Reading side-chain changes in a minibinder for catechol 2,3-dioxygenase

The surface this binder covers on catechol 2,3-dioxygenase from Staphylococcaceae is formed by two helices, a short stretch of strand and the neighboring loops. It mixes aromatic and aliphatic side chains with positive charges and accessible backbone groups. The binder is a 64-residue minibinder that meets it with two helices. All structures and binding outcomes here are computational predictions, not measurements.

Target sequence: MNFHNDNPQVTNITLNIQDLSKMKDFYINILGMKLIEESEAGFVAGFEGSTHTFTFEVLEKGRVAEQSEAGLFHIAILLPTRSDLGRFIKYMFGRQIPLSGGDHLVSEATYLVDPEGNGIEVYVDRDPDTWSWSNGQVVMDTLALDFASIVESSRNTEWSGMPEGTIIGHLHLKGGVEIDPDFYDNYGFEIATKVMSAYFLASNKYHHHIAVNKWHSNKARIDAMNTYGLKAFNILMPDAASETVETPEGIKMVVN

Starting binder sequence: MSEEAKELLRKIFKEFKDKIVGQNKELNELYDEGKINADEYDDVLLFLLVEYAKGWSLYSALMQ

Co-folded model of the target and the binder:
């Protein structure tokens, strides 16, 4: 089943950045994303065969957000196969880049941090036919990741950059004063589940395209346009007029 | 956890990481020199990777 077809989904993430060369090296050379365009002002990275993109904009004298502000928790990159994740894990081990992980039942995920502290998740989905649903909500948890089994699935193969079929799987935000799932429901992201007070929101019966938690945040983002980190993100909403709105988290959401 | 305990744990983890890195370098050298085959390489790599993942997972949880 394709959960990222013509349905509501995140299609672009825009970050304000400080160090162009470090960030470009990380996303293009280390992670192996496709360089789409670049200038002295920033760059755009994507994936072969996908229209999903990351936009990086250099901000000369930006604000540094307080830890308790809403904003980015993770940008989640979805790999096509479990073997792709195994190759990614081996590759990061060889580069001495530490990964943590979690088994969420519906998915197997690893976590890392980019050079400017933005959270990155790289994950693979389990077969949707194996997902459990309870009272119309998908069952998710956080169990220890079986790194050995994943790595074994990629035996004798090597990472060569983000494989074709890689996309933005989902965006996980830190919430502000209150989480407002009704805001996202207006754009086609229904509550798929609620776990540890975080809302997981999806279209097309996915487990989530957007998540919002309040684990470490208690106020909206201030002046996101001029603050390092998450500036904006785009969503696809078929047949909707283009618009730009501010989310409850204080982040610009661009509807296309 | 106190800042003194965190600082000690950072030093302990750095030594652990440096050991794993050195062992991986030795593994790569043996493979590149043809002294071990691809399956032997993968078996040893798996051992090192799992050891590192367990250490990192515990370290990360304690440093929260």
């Amino acid at each position: 089943m394709n959960f990222h077809n013509d349905n509501p989904q995140v299609t672009n993430i825009t970050l304000n950045i400080q160090d162009l060369s470090k960030m470009k090296d990380f996303y293009i050379n280390i992670l192996g994303m496709k360089l789409i365009e670049e200038s002295e002002a920033g760059f755009v990275a994507g994936f072969e065969g996908s229209t999903h993109t990351f936009t990086f904009e250099v901000l000369e004298k930006g604000r540094v957000a307080e830890q308790s502000e809403a904003g980015l928790f993770h940008i989640a990159i979805l790999l096509p196969t479990r073997s792709d994740l195994g190759r990614f894990i081996k590759y990061m081990f060889g580069r001495q880049i530490p990964l943590s992980g979690g088994d969420h039942l519906v998915s197997e995920a690893t976590y890392l941090v980019d050079p400017e502290g933005n959270g990155i998740e790289v994950y693979v989905d389990r077969d949707p036919d194996t997902w459990s649903w309870s009272n119309g909500q998908v069952v998710m948890d956080t169990l220890a990741l079986d790194f050995a089994s994943i790595v074994e699935s990629s035996r004798n193969t090597e990472w060569s950059g983000m494989p074709e079929g890689t996309i933005i799987g989902h965006l996980h935000l830190k919430g502000g004063v209150e989480i407002d799932p009704d805001f996202y429901d207006n754009y086609g992201f229904e509550i798929a589940t609620k776990v540890m007070s975080a809302y997981f929101l999806a279209s097309n019966k996915y487990h989530h395209h957007i998540a919002v938690n309040k684990w470490h945040s208690n106020k909206a983002r201030i002046d996101a346009m001029n603050t390092y980190g998450l500036k904006a993100f785009n969503i696809l909403m078929p047949d909707a007029a283009s618009e730009t709105v501010e989310t409850p988290e204080g982040i610009k959401m661009v509807v296309n | 956890m106190s800042e003194e305990a965190k600082e000690l744990l950072r030093k302990i983890f750095k030594e652990f990481k440096d050991k794993i890195v050195g062992q991986n370098k030795e593994l790569n050298e043996l493979y590149d020199e043809g002294k071990i085959n691809a399956d032997e390489y993968d078996d040893v790599l798996l051992f090192l990777l799992v050891e590192y993942a367990k250490g990192w997972s515990l370290y990360s949880a304690l440093m929260q």

At the start, the binder's first helix lies against target Phe93 and Gln96. Its second helix runs from target Arg155 and Asn156, past Lys90, Phe93, Val151 and Phe147, to Pro98, Leu99 and Ser100. Every target residue discussed is numbered 89 or higher, and lower numbers belong to the binder. Each variant is made from, and compared with, the parent sequence, meaning the best design up to that point.

The first variant combines Leu46 to Lys, Leu49 to Phe and Tyr52 to His, and the prediction is that it weakens binding. In the parent sequence these second-helix residues cover largely nonpolar surface: Leu46 meets target Ala148 and Val151, Leu49 sits among Ile89, Lys90, Phe93, Phe147 and Val151, and Tyr52 meets Phe93 and Pro98. The variant cannot be placed reliably on the target. Added charge, crowding or a smaller ring could each contribute.

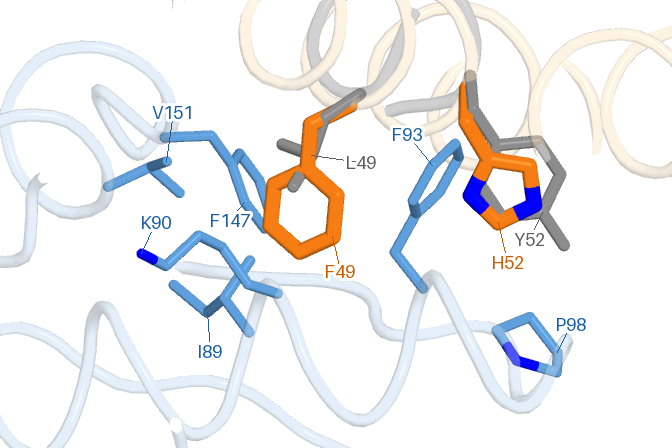
Leu49 to Phe and Tyr52 to His are laid onto the parent's pose, with old side chains gray, new ones orange and target residues, including Phe93, Pro98 and Phe147, blue. The close-ups each come from a single predicted structure, whose polar contacts are dashed; the text counts only contacts that most of the models share.

With Leu45 to Phe installed, the design is predicted to be an inferior binder. Leu45, on the second helix, rests against target Lys90 and Phe93, whereas the variant has no dependable binding position. Phenylalanine is also hydrophobic, so the likelier difficulty is fitting a broad, rigid ring there.

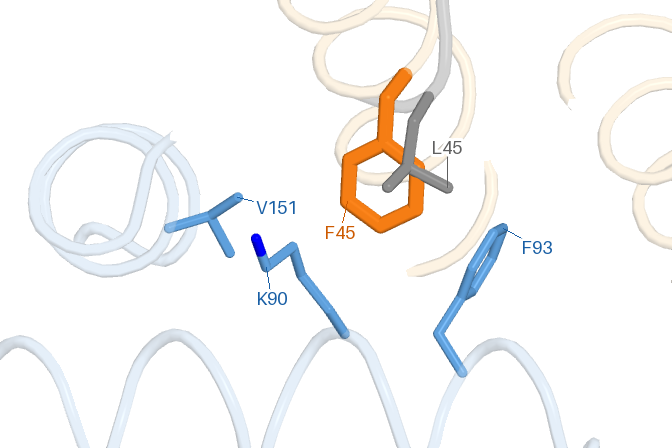
Leu45 to Phe is shown with target Lys90, Phe93 and Val151.

Leu48 to Phe, placed in the parent sequence, appears unfavorable to computed binding. Leu48 lies one helical turn further along and also touches target Phe93. Pairing two aromatic rings can be productive, but it requires suitable spacing and angles, and the uncertain placement of this variant offers no evidence of such a pairing.

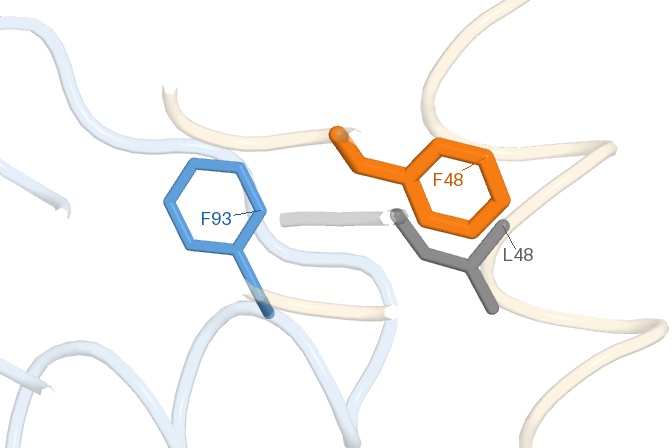
Leu48 to Phe is shown beside target Phe93.

The expectation is that Asp42 to Glu strengthens binding. Early in the second helix, Asp42 forms a salt bridge with target Arg155 and a hydrogen bond to the backbone of Asn156. Glu42 keeps that hydrogen bond and lies against both residues, but makes its salt bridge with target Lys90. The extra methylene plausibly lets it reach a second positive charge, while binder Asp43 still pairs with Arg155. Glu42 is carried forward.

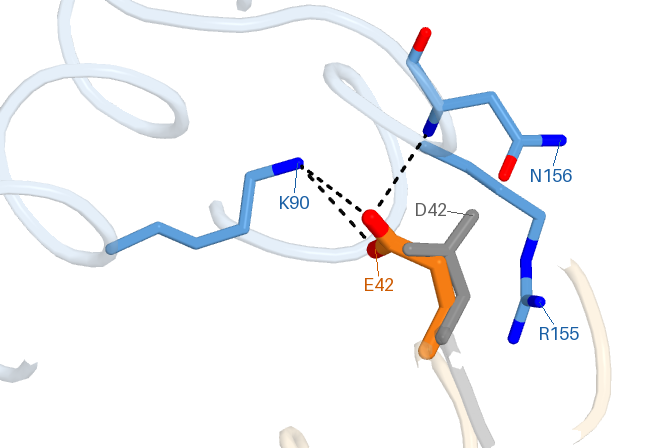
Asp42 to Glu is shown with target Lys90, Arg155 and Asn156.

With Leu49 to Tyr in place, the binder is predicted to be far inferior. Leu49 occupies the middle of the hydrophobic patch, among target Ile89, Phe93, Phe147 and Val151, and its replacement leaves no trustworthy model of the complex. Tyrosine may be too large here, and burying its hydroxyl without a partner would add a further cost.

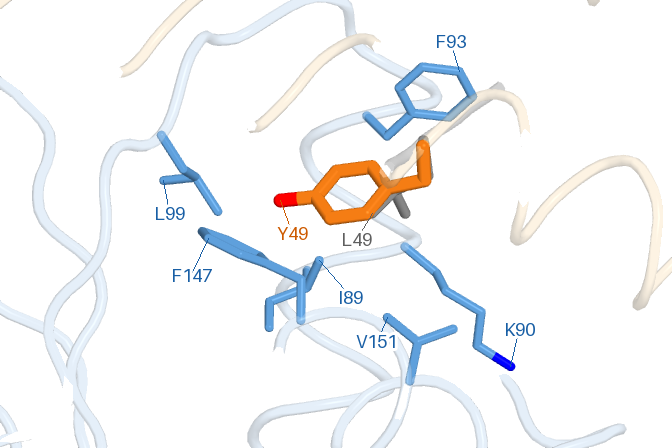
Leu49 to Tyr is shown among target Ile89, Lys90, Phe93, Leu99, Phe147 and Val151.

It seems that Val21 to Ile, in this parent sequence, is strongly unfavorable to predicted binding. Both side chains reach from the first helix to target Gln96, and they differ by just one methylene. The contacts do not explain so large a loss.

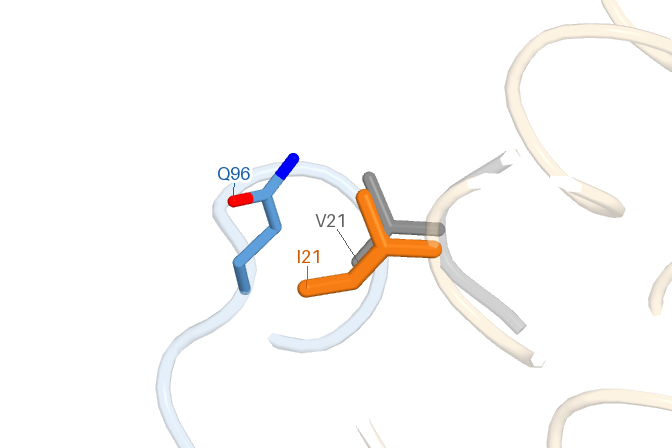
Val21 to Ile is shown beside target Gln96.

The prediction for Leu46 to Ile is stronger binding. Either isomer touches target Ala148 and Val151, and the only contact change is that binder Glu42 loses its packing against Asn156. Branching closer to the backbone may suit these small nonpolar partners, although the contacts alone cannot show it. Ile46 joins the parent sequence.

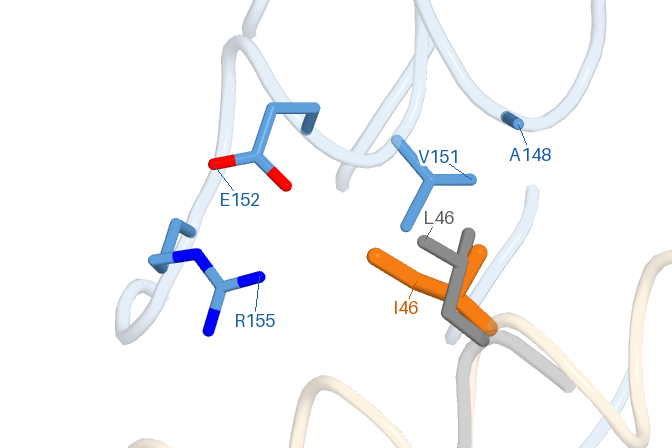
Leu46 to Ile is shown with target Ala148, Val151, Glu152 and Arg155.

With Ala38 to Thr, Glu42 to Ala and Tyr52 to Leu installed together on the second helix, the design is expected to be a much poorer binder. Ala38 only grazes target Asn156, but Glu42 supplies the Lys90 salt bridge and a hydrogen bond, and Tyr52 covers Phe93 and Pro98. No reliable arrangement emerges for the variant. Losing the carboxylate and the aromatic ring is a plausible cause, but the three effects cannot be separated.

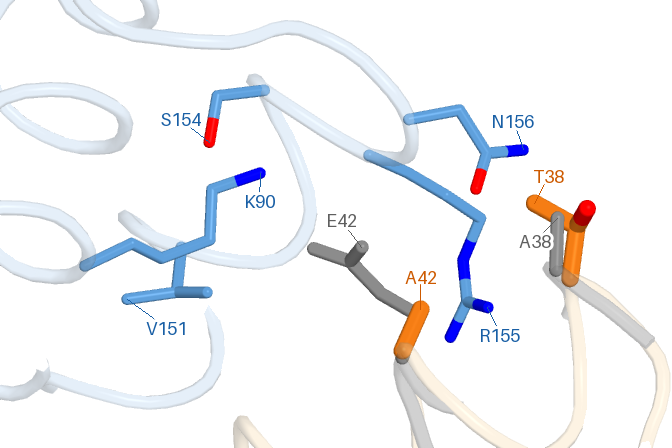
Glu42 to Ala and Ala38 to Thr are laid onto the parent's pose near target Lys90, Arg155 and Asn156.

Ala53 to Gly, placed alone in the parent sequence, looks highly unfavorable to modelled binding. The alanine methyl group rests on target Phe147, which glycine hardly reaches. Elsewhere, binder Ile20 leaves Phe93, and Asp39 loses its salt bridge and backbone hydrogen bond with Arg155. New contacts, including a hydrogen bond from Tyr52 to the target Leu99 backbone, apparently fail to compensate. Glycine may also loosen the second helix in this setting.

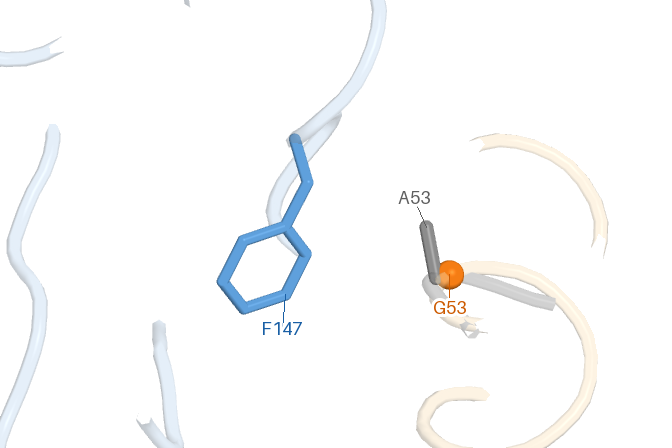
Ala53 to Gly is shown near target Phe147, with the old binder laid onto the new pose.

The next variant combines Asn24 to Ile, Ala53 to Gly and Ser57 to Asn, and the prediction is that it strengthens binding. On the first helix, Ile24 keeps the contact Asn24 makes with target Phe93 and adds Gly94. On the second, Ser57 has no stable partner, whereas Asn57 touches target Ala144 and hydrogen bonds to the Leu145 backbone. The binder shifts, bringing Lys17 and Val21 against Pro98 and Lys25 against Gln96. Gly53 again scarcely meets Phe147, and the same Ile20 and Asp39 contacts disappear. Since glycine alone is costly, one or both of its companions probably offset it. All three are carried forward.

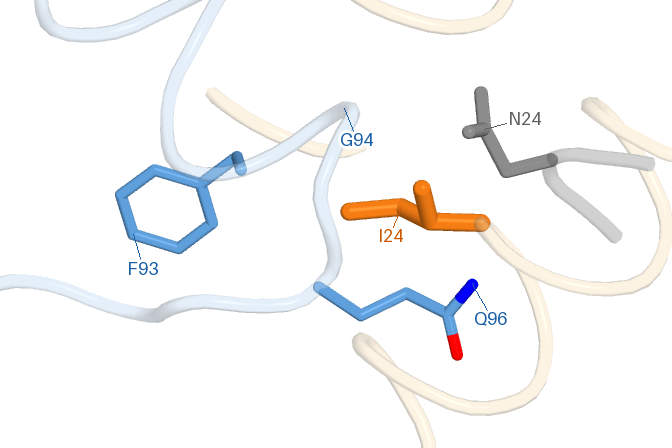
Asn24 to Ile is shown with target Phe93, Gly94 and Gln96.

With Ile24 to Tyr installed, the binder is computed to be far inferior. Ile24 fits against target Phe93 and Gly94, but the tyrosine variant finds no convincing position. Contact with a glycine means a close approach to the target's backbone, which may leave little room for a long aromatic side chain.

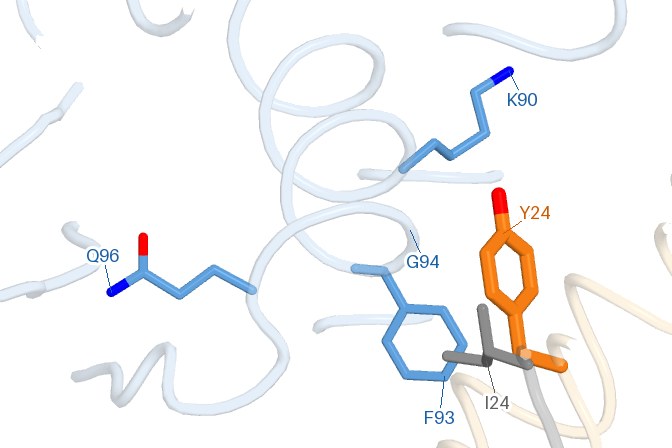
Ile24 to Tyr is shown with target Lys90, Phe93, Gly94 and Gln96.

Taken together, Lys17 to Thr, Gly53 to Met and Asn57 to Gln seem very unfavorable to predicted binding. The shorter Thr17 largely gives up the first-helix contact with target Pro98. Met53 reaches Phe147, but binder Tyr52 loses that residue and Val50 loses Ala148. Gln57 still touches Ala144, without the hydrogen bond to Leu145. Methionine may displace its neighbors, or glutamine may overshoot its partner, but no single substitution can be blamed.

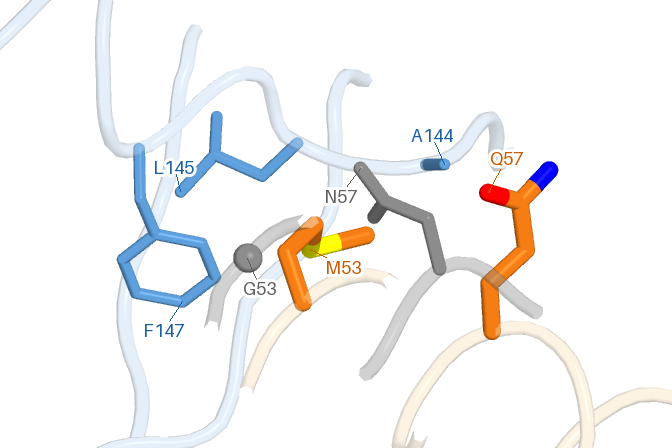
Asn57 to Gln and Gly53 to Met are shown with target Ala144, Leu145 and Phe147.

The expectation is that Lys25 to Asn weakens binding. This first-helix position touches target Gln96 both before and after, so the contacts give no clear reason. Asparagine is generally less comfortable in a helix than lysine, which might matter here.

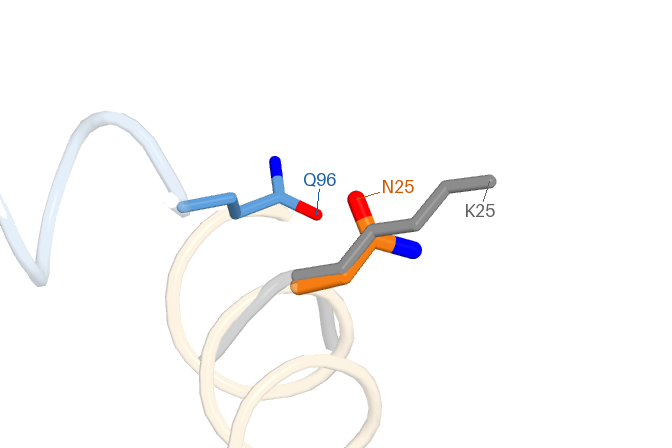
Lys25 to Asn is shown beside target Gln96.

With Val21 to Leu installed, the design is predicted to be a superior binder. Leu21 retains valine's contacts with target Gln96 and Pro98 and adds a hydrogen bond from its own backbone to Gln96. Binder Ile24 meanwhile releases Gly94, and Lys25 releases Gln96. A leucine side chain cannot hydrogen bond, so it presumably helps by adjusting how the first helix sits. Leu21 enters the parent sequence.

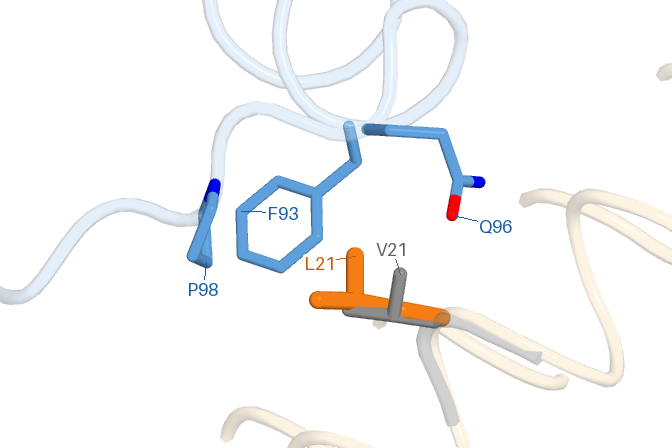
Val21 to Leu is shown with target Phe93, Gln96 and Pro98.

It appears that Leu21 to His is strongly unfavorable to computed binding. Histidine still meets target Gln96 and Pro98, but the backbone hydrogen bond is gone. Other contacts rearrange: binder Ile24 gains Gly94 and Gln96, Leu49 trades Lys90 for Val151, Lys17 leaves Pro98, and Tyr52 no longer leans on Leu99. A polar, flat ring probably matches the proline surface less well than an aliphatic chain.

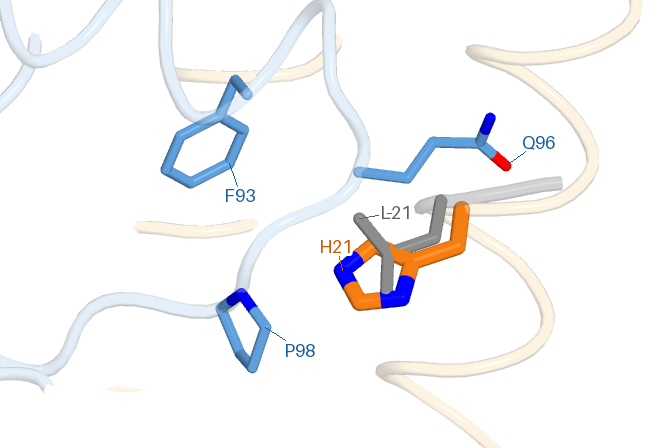
Leu21 to His is shown with target Phe93, Gln96 and Pro98.

For Ile46 to Asp, Leu49 to Glu and Tyr52 to Lys together, the prediction is much weaker binding. In the parent sequence, Ile46 covers target Val151, Leu49 meets Ile89, Lys90 and Phe93, and Tyr52 lies against Phe93, Leu99 and Phe147. The variant's location on the target is unresolved. Charged groups are expensive to remove from water, and this mostly nonpolar patch probably offers little in return.

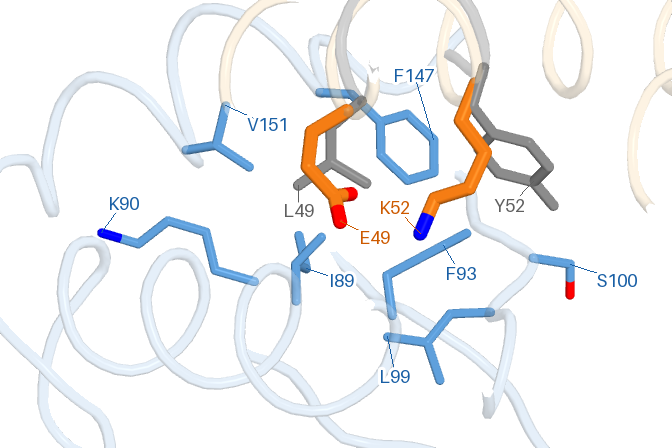
Tyr52 to Lys and Leu49 to Glu are laid onto the parent's pose near target Ile89, Lys90, Phe93, Leu99 and Phe147.

With Leu21 to Ile installed, the binder is expected to be roughly equivalent. Ile21 touches target Gln96 and Pro98 without the backbone hydrogen bond, while binder Ile24 regains Gly94 and Lys25 regains Gln96, perhaps balancing the loss. Leu21 stays. Isoleucine fares much worse than valine in the earlier parent sequence, so its effect seems to depend on the surrounding residues and the binder's position.

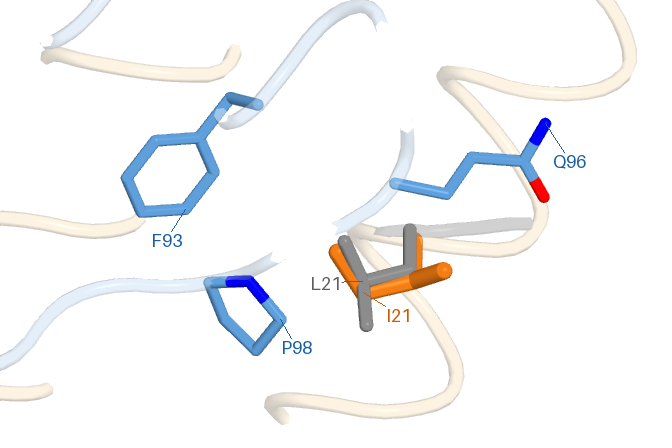
Leu21 to Ile is shown with target Phe93, Gln96 and Pro98.

Tyr41 to Trp, placed in the parent sequence, seems unfavorable to modelled binding. Tyr41, on the second helix, only brushes target Gly94, whereas Trp41 lies against Lys90. Binder Asn28 gains a hydrogen bond to the Phe93 backbone and Lys25 reaches Gln96, but Leu21 exchanges its Gln96 interactions for contact with Phe93, and Lys17 leaves Pro98. The larger ring may gain its contact at the expense of the first helix's fit.

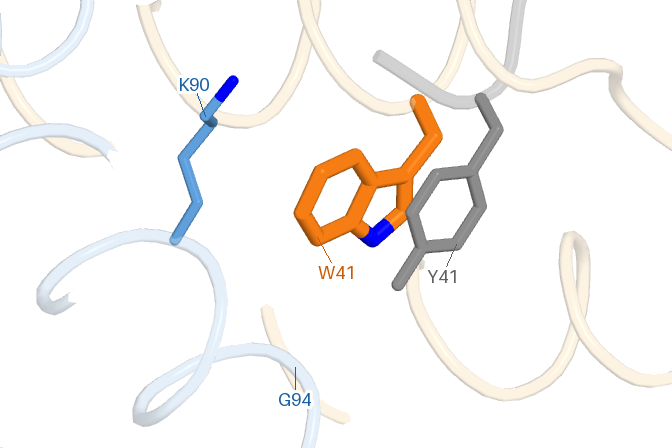
Tyr41 to Trp is shown with target Lys90 and Gly94.

The best design overall carries Val21 to Leu, Asn24 to Ile, Asp42 to Glu, Leu46 to Ile, Ala53 to Gly and Ser57 to Asn. It is predicted to bind far better than the starting sequence, and its interface is modelled with confidence.

Final binder sequence: MSEEAKELLRKIFKEFKDKILGQIKELNELYDEGKINADEYEDVLIFLLVEYGKGWNLYSALMQ

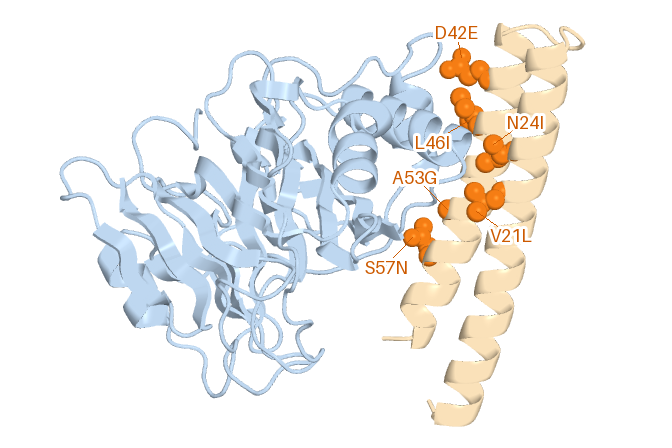
The whole final complex is shown with the target pale blue, the binder pale orange and side chains that differ from the start as orange spheres.

Against this target, the predictions favor an aliphatic center on the binder's second helix: Leu45 against target Lys90, Ile46 against Val151, Leu49 against Ile89, Lys90 and Phe93, and Val50 against Ala148. Aromatic residues sit further along, where binder Tyr52 and Trp56 both meet Phe147 and hydrogen bond to the backbones of Leu99 and Gly101, respectively. Polar groups secure the ends, with binder Glu42 and Asp43 pairing with Lys90 and Arg155, and Asn57 reaching the Leu145 backbone.

On the first helix, the favored design keeps lysines at 17 and 25, has leucine or, in the final setting, isoleucine at 21 beside target Gln96 and Pro98, and places Ile24 on Phe93 and Asn28 at the Gly94 backbone. The predictions argue against the bulkier aromatic replacements tried at binder positions 24, 41, 45, 48 and 49, histidine at 21, and a set of charges across 46, 49 and 52. Glycine at 53 is favored only in the company of Ile24 and Asn57, so those substitutions are best kept together.